A binder for this site on a CBS domain-containing protein from Flavobacteriaceae faced a mixed chemical problem. The surface combined a lysine-rich helix with a neighbouring loop, setting charged groups, small nonpolar patches and backbone hydrogen-bonding groups side by side. Burying such a surface displaces water, so polar groups need new partners while nonpolar ones need a close fit.

Target sequence: MEKAAFLEAHVFTDLKKIENKSTQEDIHLFSETDFQTILERVEHFGIGIFTITSWLDGKTSGVCTHEEFKRKTTDSKWYKKAFLTFKTATPAMSYTATYKVSARLLAR

Starting design, a helical minibinder of 81 residues: SQFDEVVRYRVRAARNMKSPEERRRFIREREDELKEAKKELKEVQESKAGGEEGEEEKKRDEEIYQRQILFATNVLEKLQQ

Folding the sequences together gives this model.
């Protein structure tokens, strides 16, 4: 199974992608509420996150990487802490992330 | 300050909610966040930091959870009439 197909089936199901011409192909923008759901699903599957980017008014506002926290992409505490930091810093942001889906998850 | 602006925004959003059920859910979510942040802060404070890197990581984690505690407390206090 392809990575994009896996994410659509298991992570993005029933969530609303926000259209934004500034985001790259295959990088999807979600509301704060939907992104909370994404992080819960990502943790459930053991999916890693490389980078979280926050967006305000169609422009990037902040970026956090797993490397800044010195944690593996799959360590949920890093992206939970990053999200808490974003939520308390600026209201009404939207979020994109880059994901690491293991070959084992894709091979199932 | 930017922090105070985030607090005011969240409070205004909650006060503008259409239904009492949505507002009660919002309040419960803030209460849960406060409880979790206090638990996480205690665990970090009780942990042993290893070396200079460990001390910096511990300090960063403490700041994150302290900020969340302050945020949730301020929002809940302002929603109390």
């Amino acid at each position: 199974m392809e990575k994009a197909a896996f994410l659509e089936a298991h992570v993005f199901t029933d969530l609303k992608k926000i259209e934004n011409k500034s985001t790259q192909e295959d990088i999807h923008l979600f509301s704060e509420t939907d992104f909370q759901t994404i992080l819960e699903r990502v943790e459930h599957f053991g999916i890693g996150i490389f980078t979280i980017t926050s967006w305000l008014d169609g422009k990037t506002s902040g970026v956090c990487t797993h490397e800044e926290f010195k944690r593996k992409t799959t360590d949920s505490k890093w992206y939970k802490k990053a999200f808490l930091t974003f939520k308390t810093a600026t209201p009404a942001m939207s979020y994109t992330a880059t994901y690491k889906v293991s070959a084992r998850l894709l091979a199932r | 300050s930017q922090f105070d602006e985030v607090v005011r925004y969240r409070v205004r959003a909650a006060r503008n909610m259409k239904s009492p059920e949505e507002r009660r859910r919002f309040i419960r979510e803030r209460e849960d966040e406060l409880k979790e942040a206090k638990k996480e802060l205690k665990e970090v404070q009780e942990s042993k930091a290893g070396g200079e890197e460990g001390e910096e990581e511990k300090k960063r984690d403490e700041e994150i959870y302290q900020r969340q505690i302050l945020f949730a407390t301020n929002v809940l206090e302002k929603l109390q009439q």

All structures and binding effects here came from computation rather than measurement. Each trial made one swap in the binder and was compared with the parent sequence, meaning the best design up to that point.

## Trial 1: p.Glu40Pro

Glu40, in the binder's second helix, formed a salt bridge with target Lys77. Replacing it with proline gave a predicted loss and was not kept. The complex could not be modelled reliably, but proline lacks both the charge and the backbone NH that supports a helix, and either could have mattered.

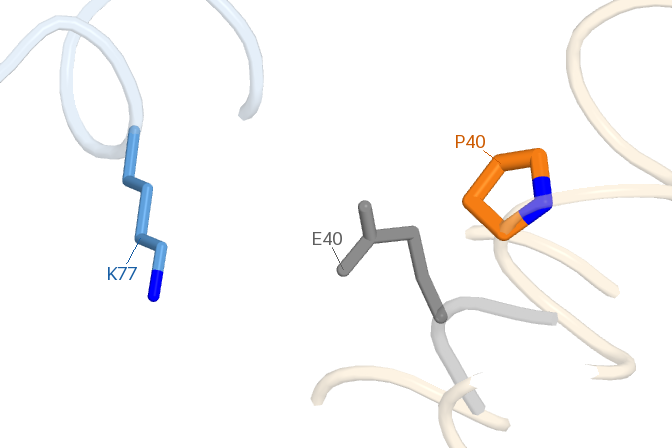
The p.Glu40Pro swap near target Lys77, with the old side chain gray, the new one orange and target residues blue. The close-ups each come from a single predicted structure, whose polar contacts are dashed; the text counts only contacts that most of the models share.

## Trial 2: p.Glu53Gln

In the third helix, binder Glu53 lay against target Lys70 and paired with its charge. Glutamine left predicted affinity about level, so the parent sequence stayed. The neutral amide only grazed Lys70, suggesting that the salt bridge had contributed little.

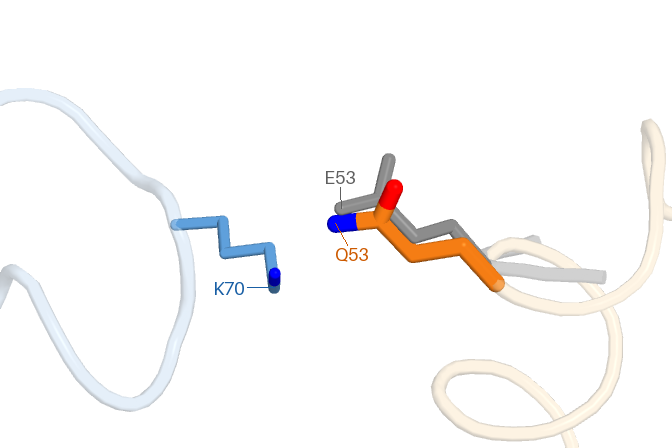
The p.Glu53Gln swap with target Lys70.

## Trial 3: p.Val6Ile

Val6, in the binder's first helix, rested on target Thr88, Thr90 and Pro91. The larger isoleucine made no appreciable predicted difference and was dropped. Its placement was uncertain, leaving the fit of the extra carbon unknown.

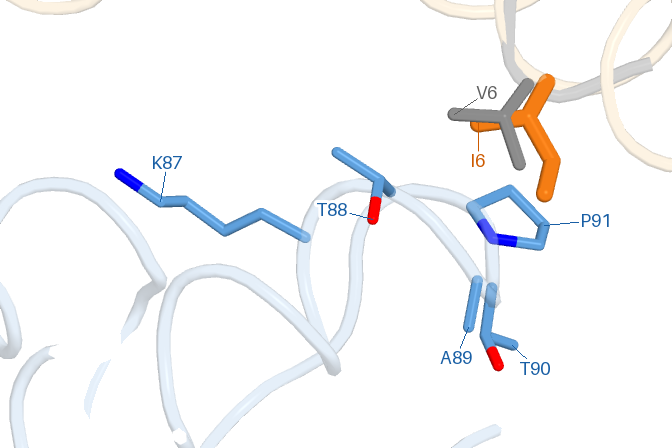
The p.Val6Ile swap beside target Lys87 through Pro91.

## Trial 4: p.Glu53Thr

This swap put a short, uncharged threonine in place of binder Glu53, the partner of target Lys70. The modelled interaction was essentially unchanged, and glutamate remained. Threonine still touched Lys70, and binder Ile64 picked up target Leu84. With two neutral replacements tolerated, the charge here appeared dispensable.

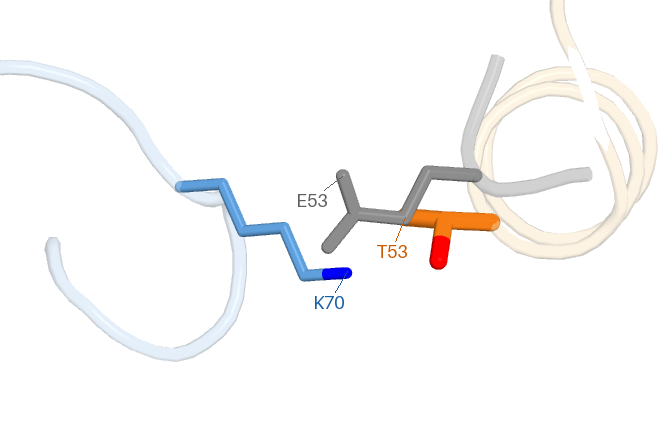
The p.Glu53Thr swap with target Lys70.

## Trial 5: p.Arg67Tyr

From the third helix, binder Arg67 leaned on target Thr88 and hydrogen-bonded to it. The tyrosine variant was predicted to bind worse and was discarded. No dependable binding arrangement emerged; perhaps a stiff ring was harder to accommodate than a flexible chain.

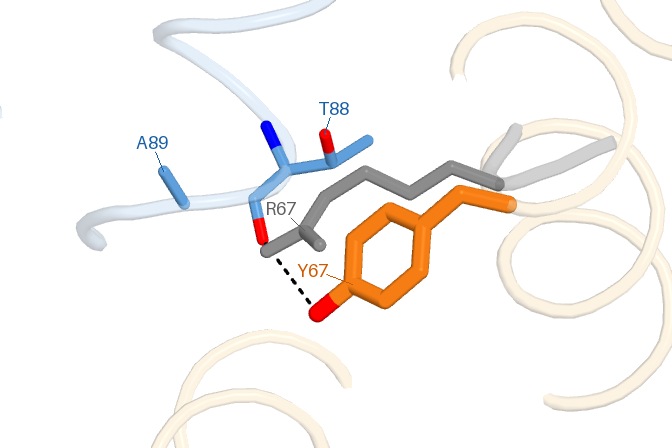
The p.Arg67Tyr swap near target Thr88 and Ala89.

## Trial 6: p.Val6Pro

Binder Val6, seated on target Thr88, Thr90 and Pro91, was exchanged for proline. This brought a predicted gain, and the variant became the parent sequence.

Pro6 contacted Thr88 and Pro91, and binder Glu5 also reached Pro91. Binder Arg60 lost its hydrogen bond to the backbone of target Glu68, and binder Arg67 stopped packing against Thr88. Proline is better tolerated near a helix's start than in its middle, and its compact ring may have suited the target's loop, though the contacts did not clearly explain the result.

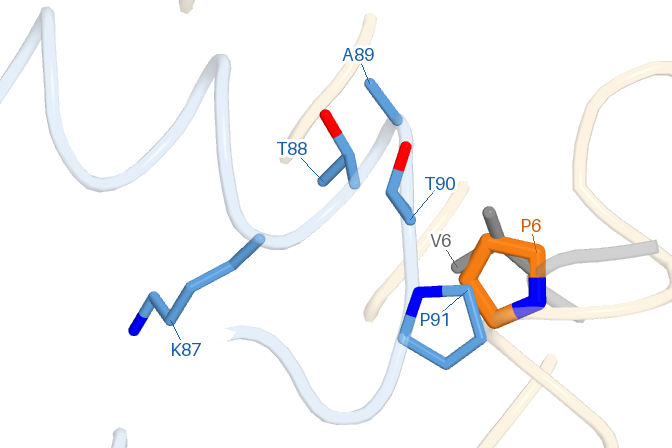
The p.Val6Pro swap beside target Lys87 through Pro91.

## Trial 7: p.Asp32Asn

Binder Asp32, in the second helix, had no persistent partner on the target. With asparagine the design was predicted to bind about as well, and the swap was not adopted. The amide likewise made no lasting contact, which probably explained the indifference. Elsewhere, binder Glu53 stopped packing against target Lys70.

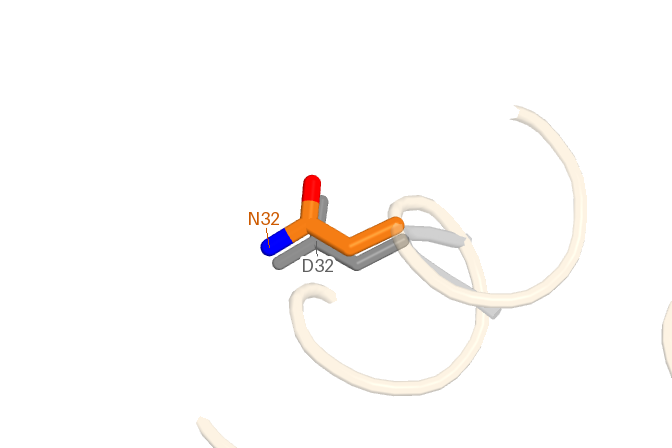
The p.Asp32Asn swap, with no target residue close enough to draw.

## Trial 8: p.Gln68Ala

Gln68, in the binder's third helix, pressed against target Leu84. Trimming it to alanine made the modelled interaction much stronger, and Ala68 joined Pro6 in the parent sequence.

Alanine still touched Leu84. Binder Pro6 shifted from target Pro91 to Thr90, and binder Arg10 gained a hydrogen bond to the Thr90 backbone, although binder Arg30 came near the like charge of target Lys87. A methyl group plausibly suited leucine better than a long polar side chain did, letting the binder settle more favorably.

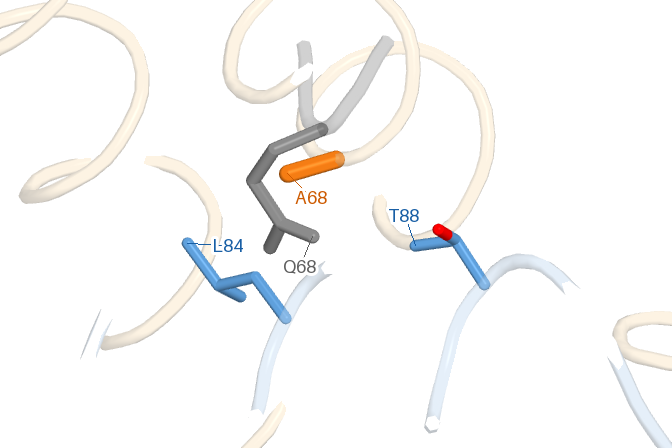
The p.Gln68Ala swap with target Leu84 and Thr88.

## Trial 9: p.Tyr65Trp

Binder Tyr65, in the third helix, lay across target Lys81 and Leu84. Predicted affinity was far lower with tryptophan, so tyrosine stayed.

The larger ring kept both partners, but its neighbours lost theirs: binder Arg60 left target Phe69, binder Ile64 left Leu84, and binder Arg67 lost its hydrogen bond to the Thr88 backbone. The added bulk may have pushed the helix out of position.

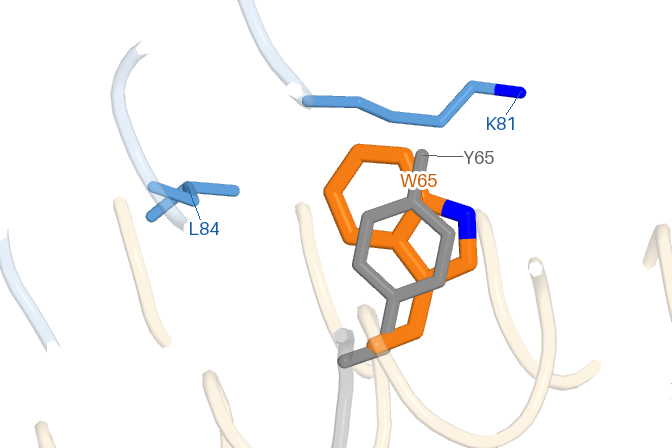
The p.Tyr65Trp swap with target Lys81 and Leu84.

## Trial 10: p.Glu36Asp

In the second helix, binder Glu36 just brushed target Lys80. Shortening it to aspartate was predicted to destabilize the complex, and the parent sequence stood. Asp36 had no stable target contact. So faint an original contact explained little, but reduced reach or aspartate's weaker helix preference could have contributed.

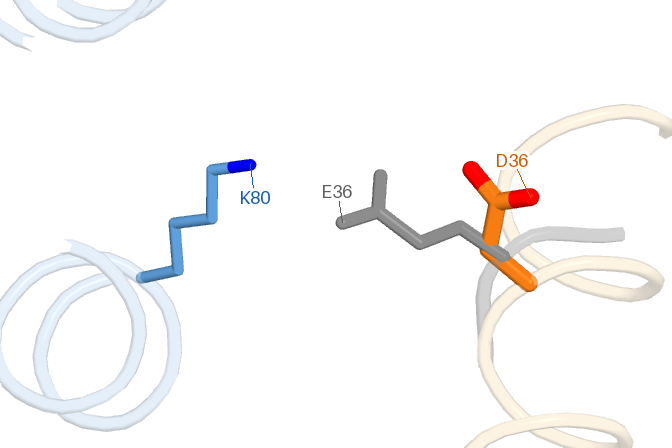
The p.Glu36Asp swap near target Lys80.

## Trial 11: p.Arg67Ala

Binder Arg67, now hydrogen-bonded to the backbone of target Thr88, was cut back to alanine. Predicted binding hardly moved, and arginine was retained. Ala67 scarcely reached Thr88. The hydrogen bond thus seemed expendable, and the earlier predicted loss with tyrosine more likely reflected the added ring.

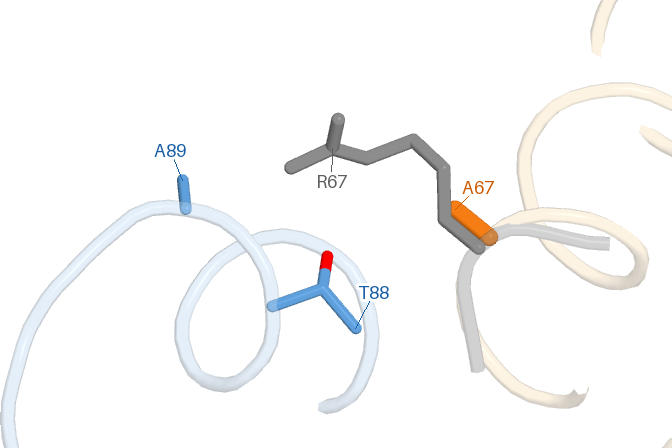
The p.Arg67Ala swap near target Thr88 and Ala89.

## Trial 12: p.Asp61Trp

Asp61, in the binder's third helix, sat against target Lys81 and formed a salt bridge with it. Tryptophan produced a large predicted loss and was rejected. The model gave no trustworthy pose, so lost charge pairing and excess bulk both remained possible causes.

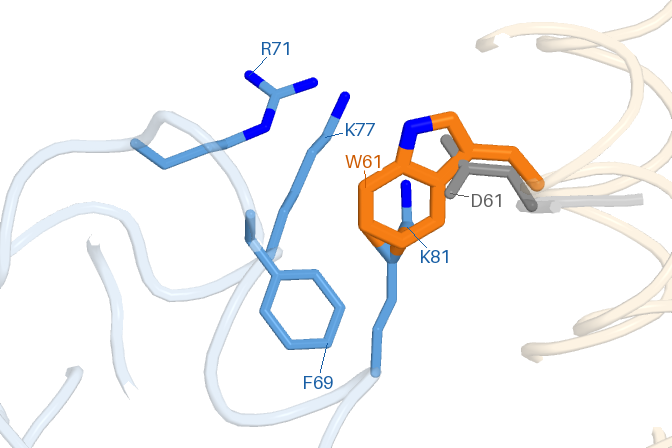
The p.Asp61Trp swap among target Phe69, Arg71, Lys77 and Lys81.

## Trial 13: p.Phe71Tyr

Further along that helix, binder Phe71 rested on target Thr88. Adding a hydroxyl made the modelled interaction weaker, and phenylalanine stayed. Tyr71 still met Thr88, while binder Ile64 lost target Leu84. The hydroxyl may have been awkward to accommodate, but the contacts offered no firm explanation.

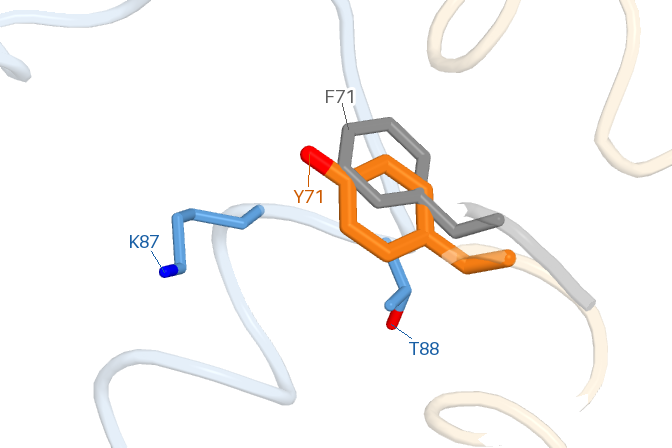
The p.Phe71Tyr swap with target Lys87 and Thr88.

## Trial 14: p.Asp61Tyr

Tyrosine took the place of binder Asp61, the acidic partner of target Lys81. This variant was predicted to bind much worse and was set aside. Its pose was uncertain, but as with tryptophan, a large neutral ring seemed a poor substitute for a small acid.

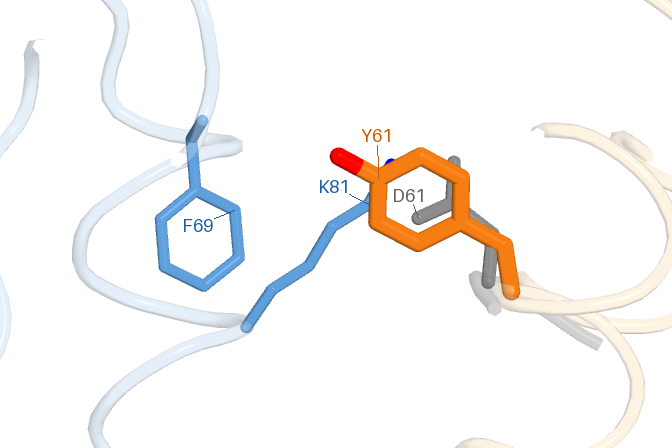
The p.Asp61Tyr swap near target Phe69 and Lys81.

## Trial 15: p.Tyr9Leu

Tyr9, in the binder's first helix, covered target Pro91 and Ala92. Leucine yielded neither a clear predicted gain nor a loss, leaving the parent sequence unchanged.

Leu9 touched only Pro91. Binder Arg10 moved its backbone hydrogen bond from target Thr90 to Ala92 and reached Met93, and binder Glu29 bonded to target Thr33. Meanwhile binder Pro6 lost Thr90, and binder Arg67 lost Thr88. These changes may have roughly cancelled.

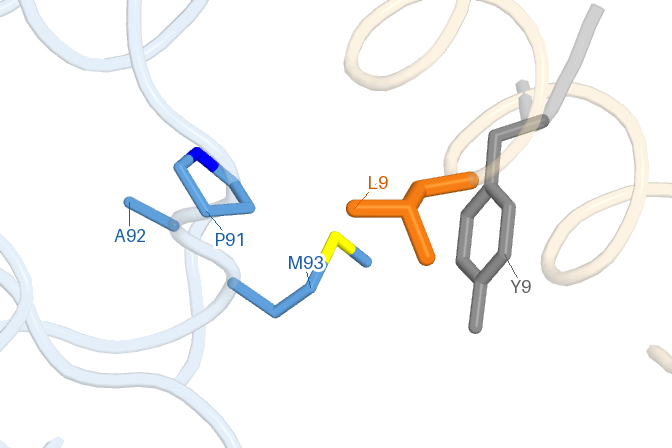
The p.Tyr9Leu swap beside target Pro91, Ala92 and Met93.

## Trial 16: p.Arg10Trp

From the first helix, binder Arg10 formed a salt bridge with target Glu32, hydrogen-bonded to the Lys87 and Thr90 backbones, and touched Ala92. Predicted affinity fell with tryptophan, which was not carried forward.

Trp10 lay against Glu32 and hydrogen-bonded to it, but the salt bridge and backbone bonds disappeared. New contacts from binder Pro6 to target Pro91 and binder Arg67 to target Thr88 apparently could not compensate. Tryptophan's lone ring NH probably could not replace arginine's charged fan of donors.

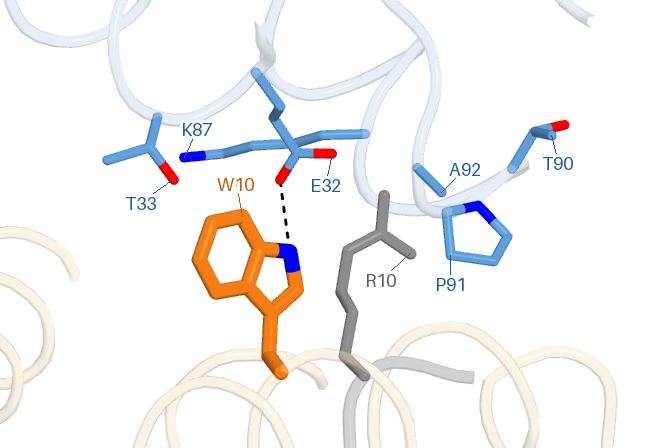
The p.Arg10Trp swap with target Glu32, Thr33, Lys87 and Thr90 through Ala92.

## Trial 17: p.Glu33Asp

Binder Glu33, in the second helix, formed a salt bridge with target Lys87. The shorter aspartate was predicted to stabilize the complex, and it entered the parent sequence.

Asp33 kept the bridge and also nestled against Leu84 and Lys87. Binder Arg10 added a hydrogen bond to the target's Ala92 backbone and, along with binder Ala13, reached target Met93. Binder Arg60, Asp61 and Ile64 gave up some packing. The shorter acid may have drawn the first two helices closer to the target.

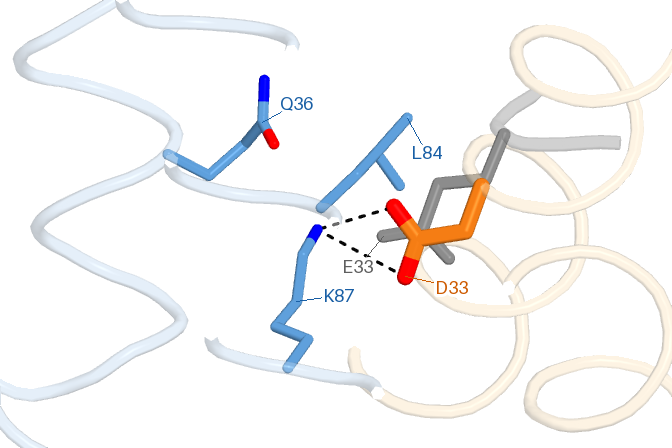
The p.Glu33Asp swap with target Gln36, Leu84 and Lys87.

## Trial 18: p.Arg10Gln

Binder Arg10 now paired with target Glu32, bonded to the Lys87, Thr90 and Ala92 backbones, and lay against Lys87 and Met93. Glutamine caused a steep predicted loss, so arginine remained.

Gln10 barely reached Lys87, and binder Pro6 and Ala13 lost their packing. Binder Glu29 and Asp33 now sat near the like-charged target Glu32, though binder Glu57 gained a salt bridge with target Arg71. Arginine had probably both anchored the loop and offset this cluster of acids.

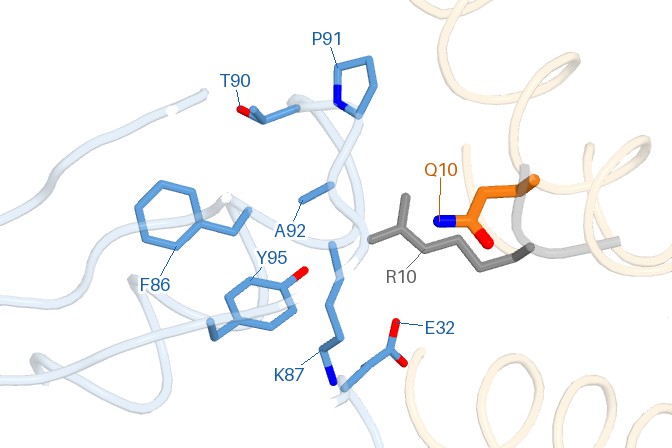
The p.Arg10Gln swap among target residues including Glu32, Lys87, Thr90 and Ala92.

## Trial 19: p.Asp61Trp

Tryptophan was tried in the updated parent sequence, where binder Asp61 still formed a salt bridge with target Lys81. The modelled interaction became far weaker, and the swap was rejected.

Trp61 packed against target Phe69 and Lys81 without pairing charges. Binder Ala68 gained target Thr88, but binder Pro6, Arg10 and Arg25 lost some packing, and binder Glu29 approached target Glu32. Aromatic contact apparently could not replace the small acid, although charge and size were never tested separately.

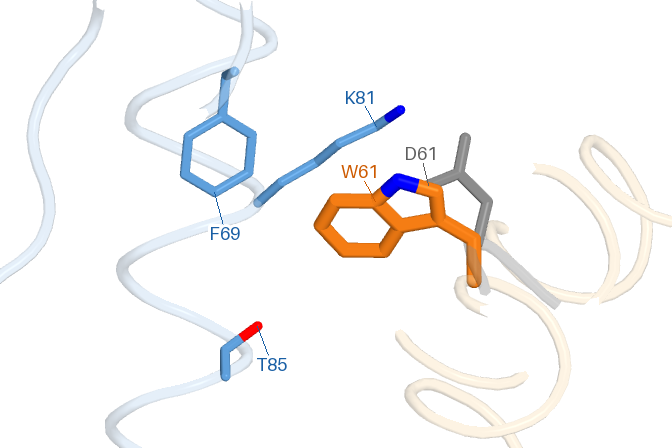
The p.Asp61Trp swap with target Phe69, Lys81 and Thr85.

## What the predictions favored

The best design carried p.Val6Pro, p.Gln68Ala and p.Glu33Asp. It was predicted to bind far better than the starting design, with a confidently modelled interface.

Final design: SQFDEPVRYRVRAARNMKSPEERRRFIREREDDLKEAKKELKEVQESKAGGEEGEEEKKRDEEIYQRAILFATNVLEKLQQ

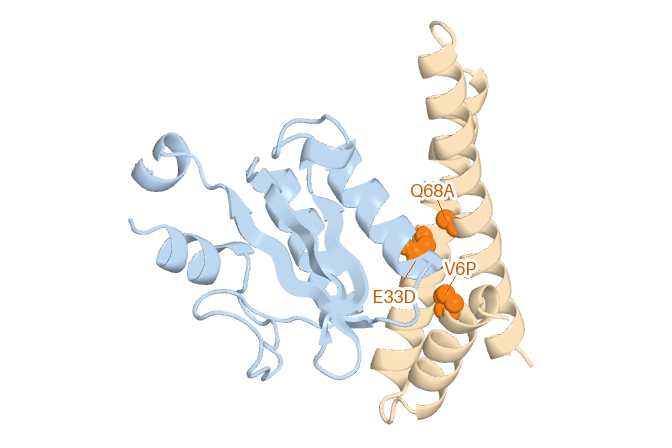
The final complex, with the target pale blue, the binder pale orange and side chains that differ from the start as orange spheres.

The predictions favored arginine at binder position 10, where it paired with target Glu32 and bonded to the loop backbone. They also favored acids facing the target's lysines: Asp33 for Lys87, Asp61 for Lys81 and Glu40 for Lys77, which the untested binder Glu43 also engaged. Length mattered by position, with aspartate preferred at binder position 33 and glutamate at 36.

For packing, the models preferred compact binder residues at two spots, Pro6 against target Thr88 through Thr90 and Ala68 against target Leu84. Binder Tyr65 suited target Lys81 and Leu84, and binder Phe71 suited Lys87 and Thr88. Binder positions 9, 32 and 53 tolerated the swaps tried, and 67 tolerated alanine.

The predictions argued against proline at binder position 40, aromatic rings at 61 or 67, enlarging the rings at 65 or 71, and giving up Arg10.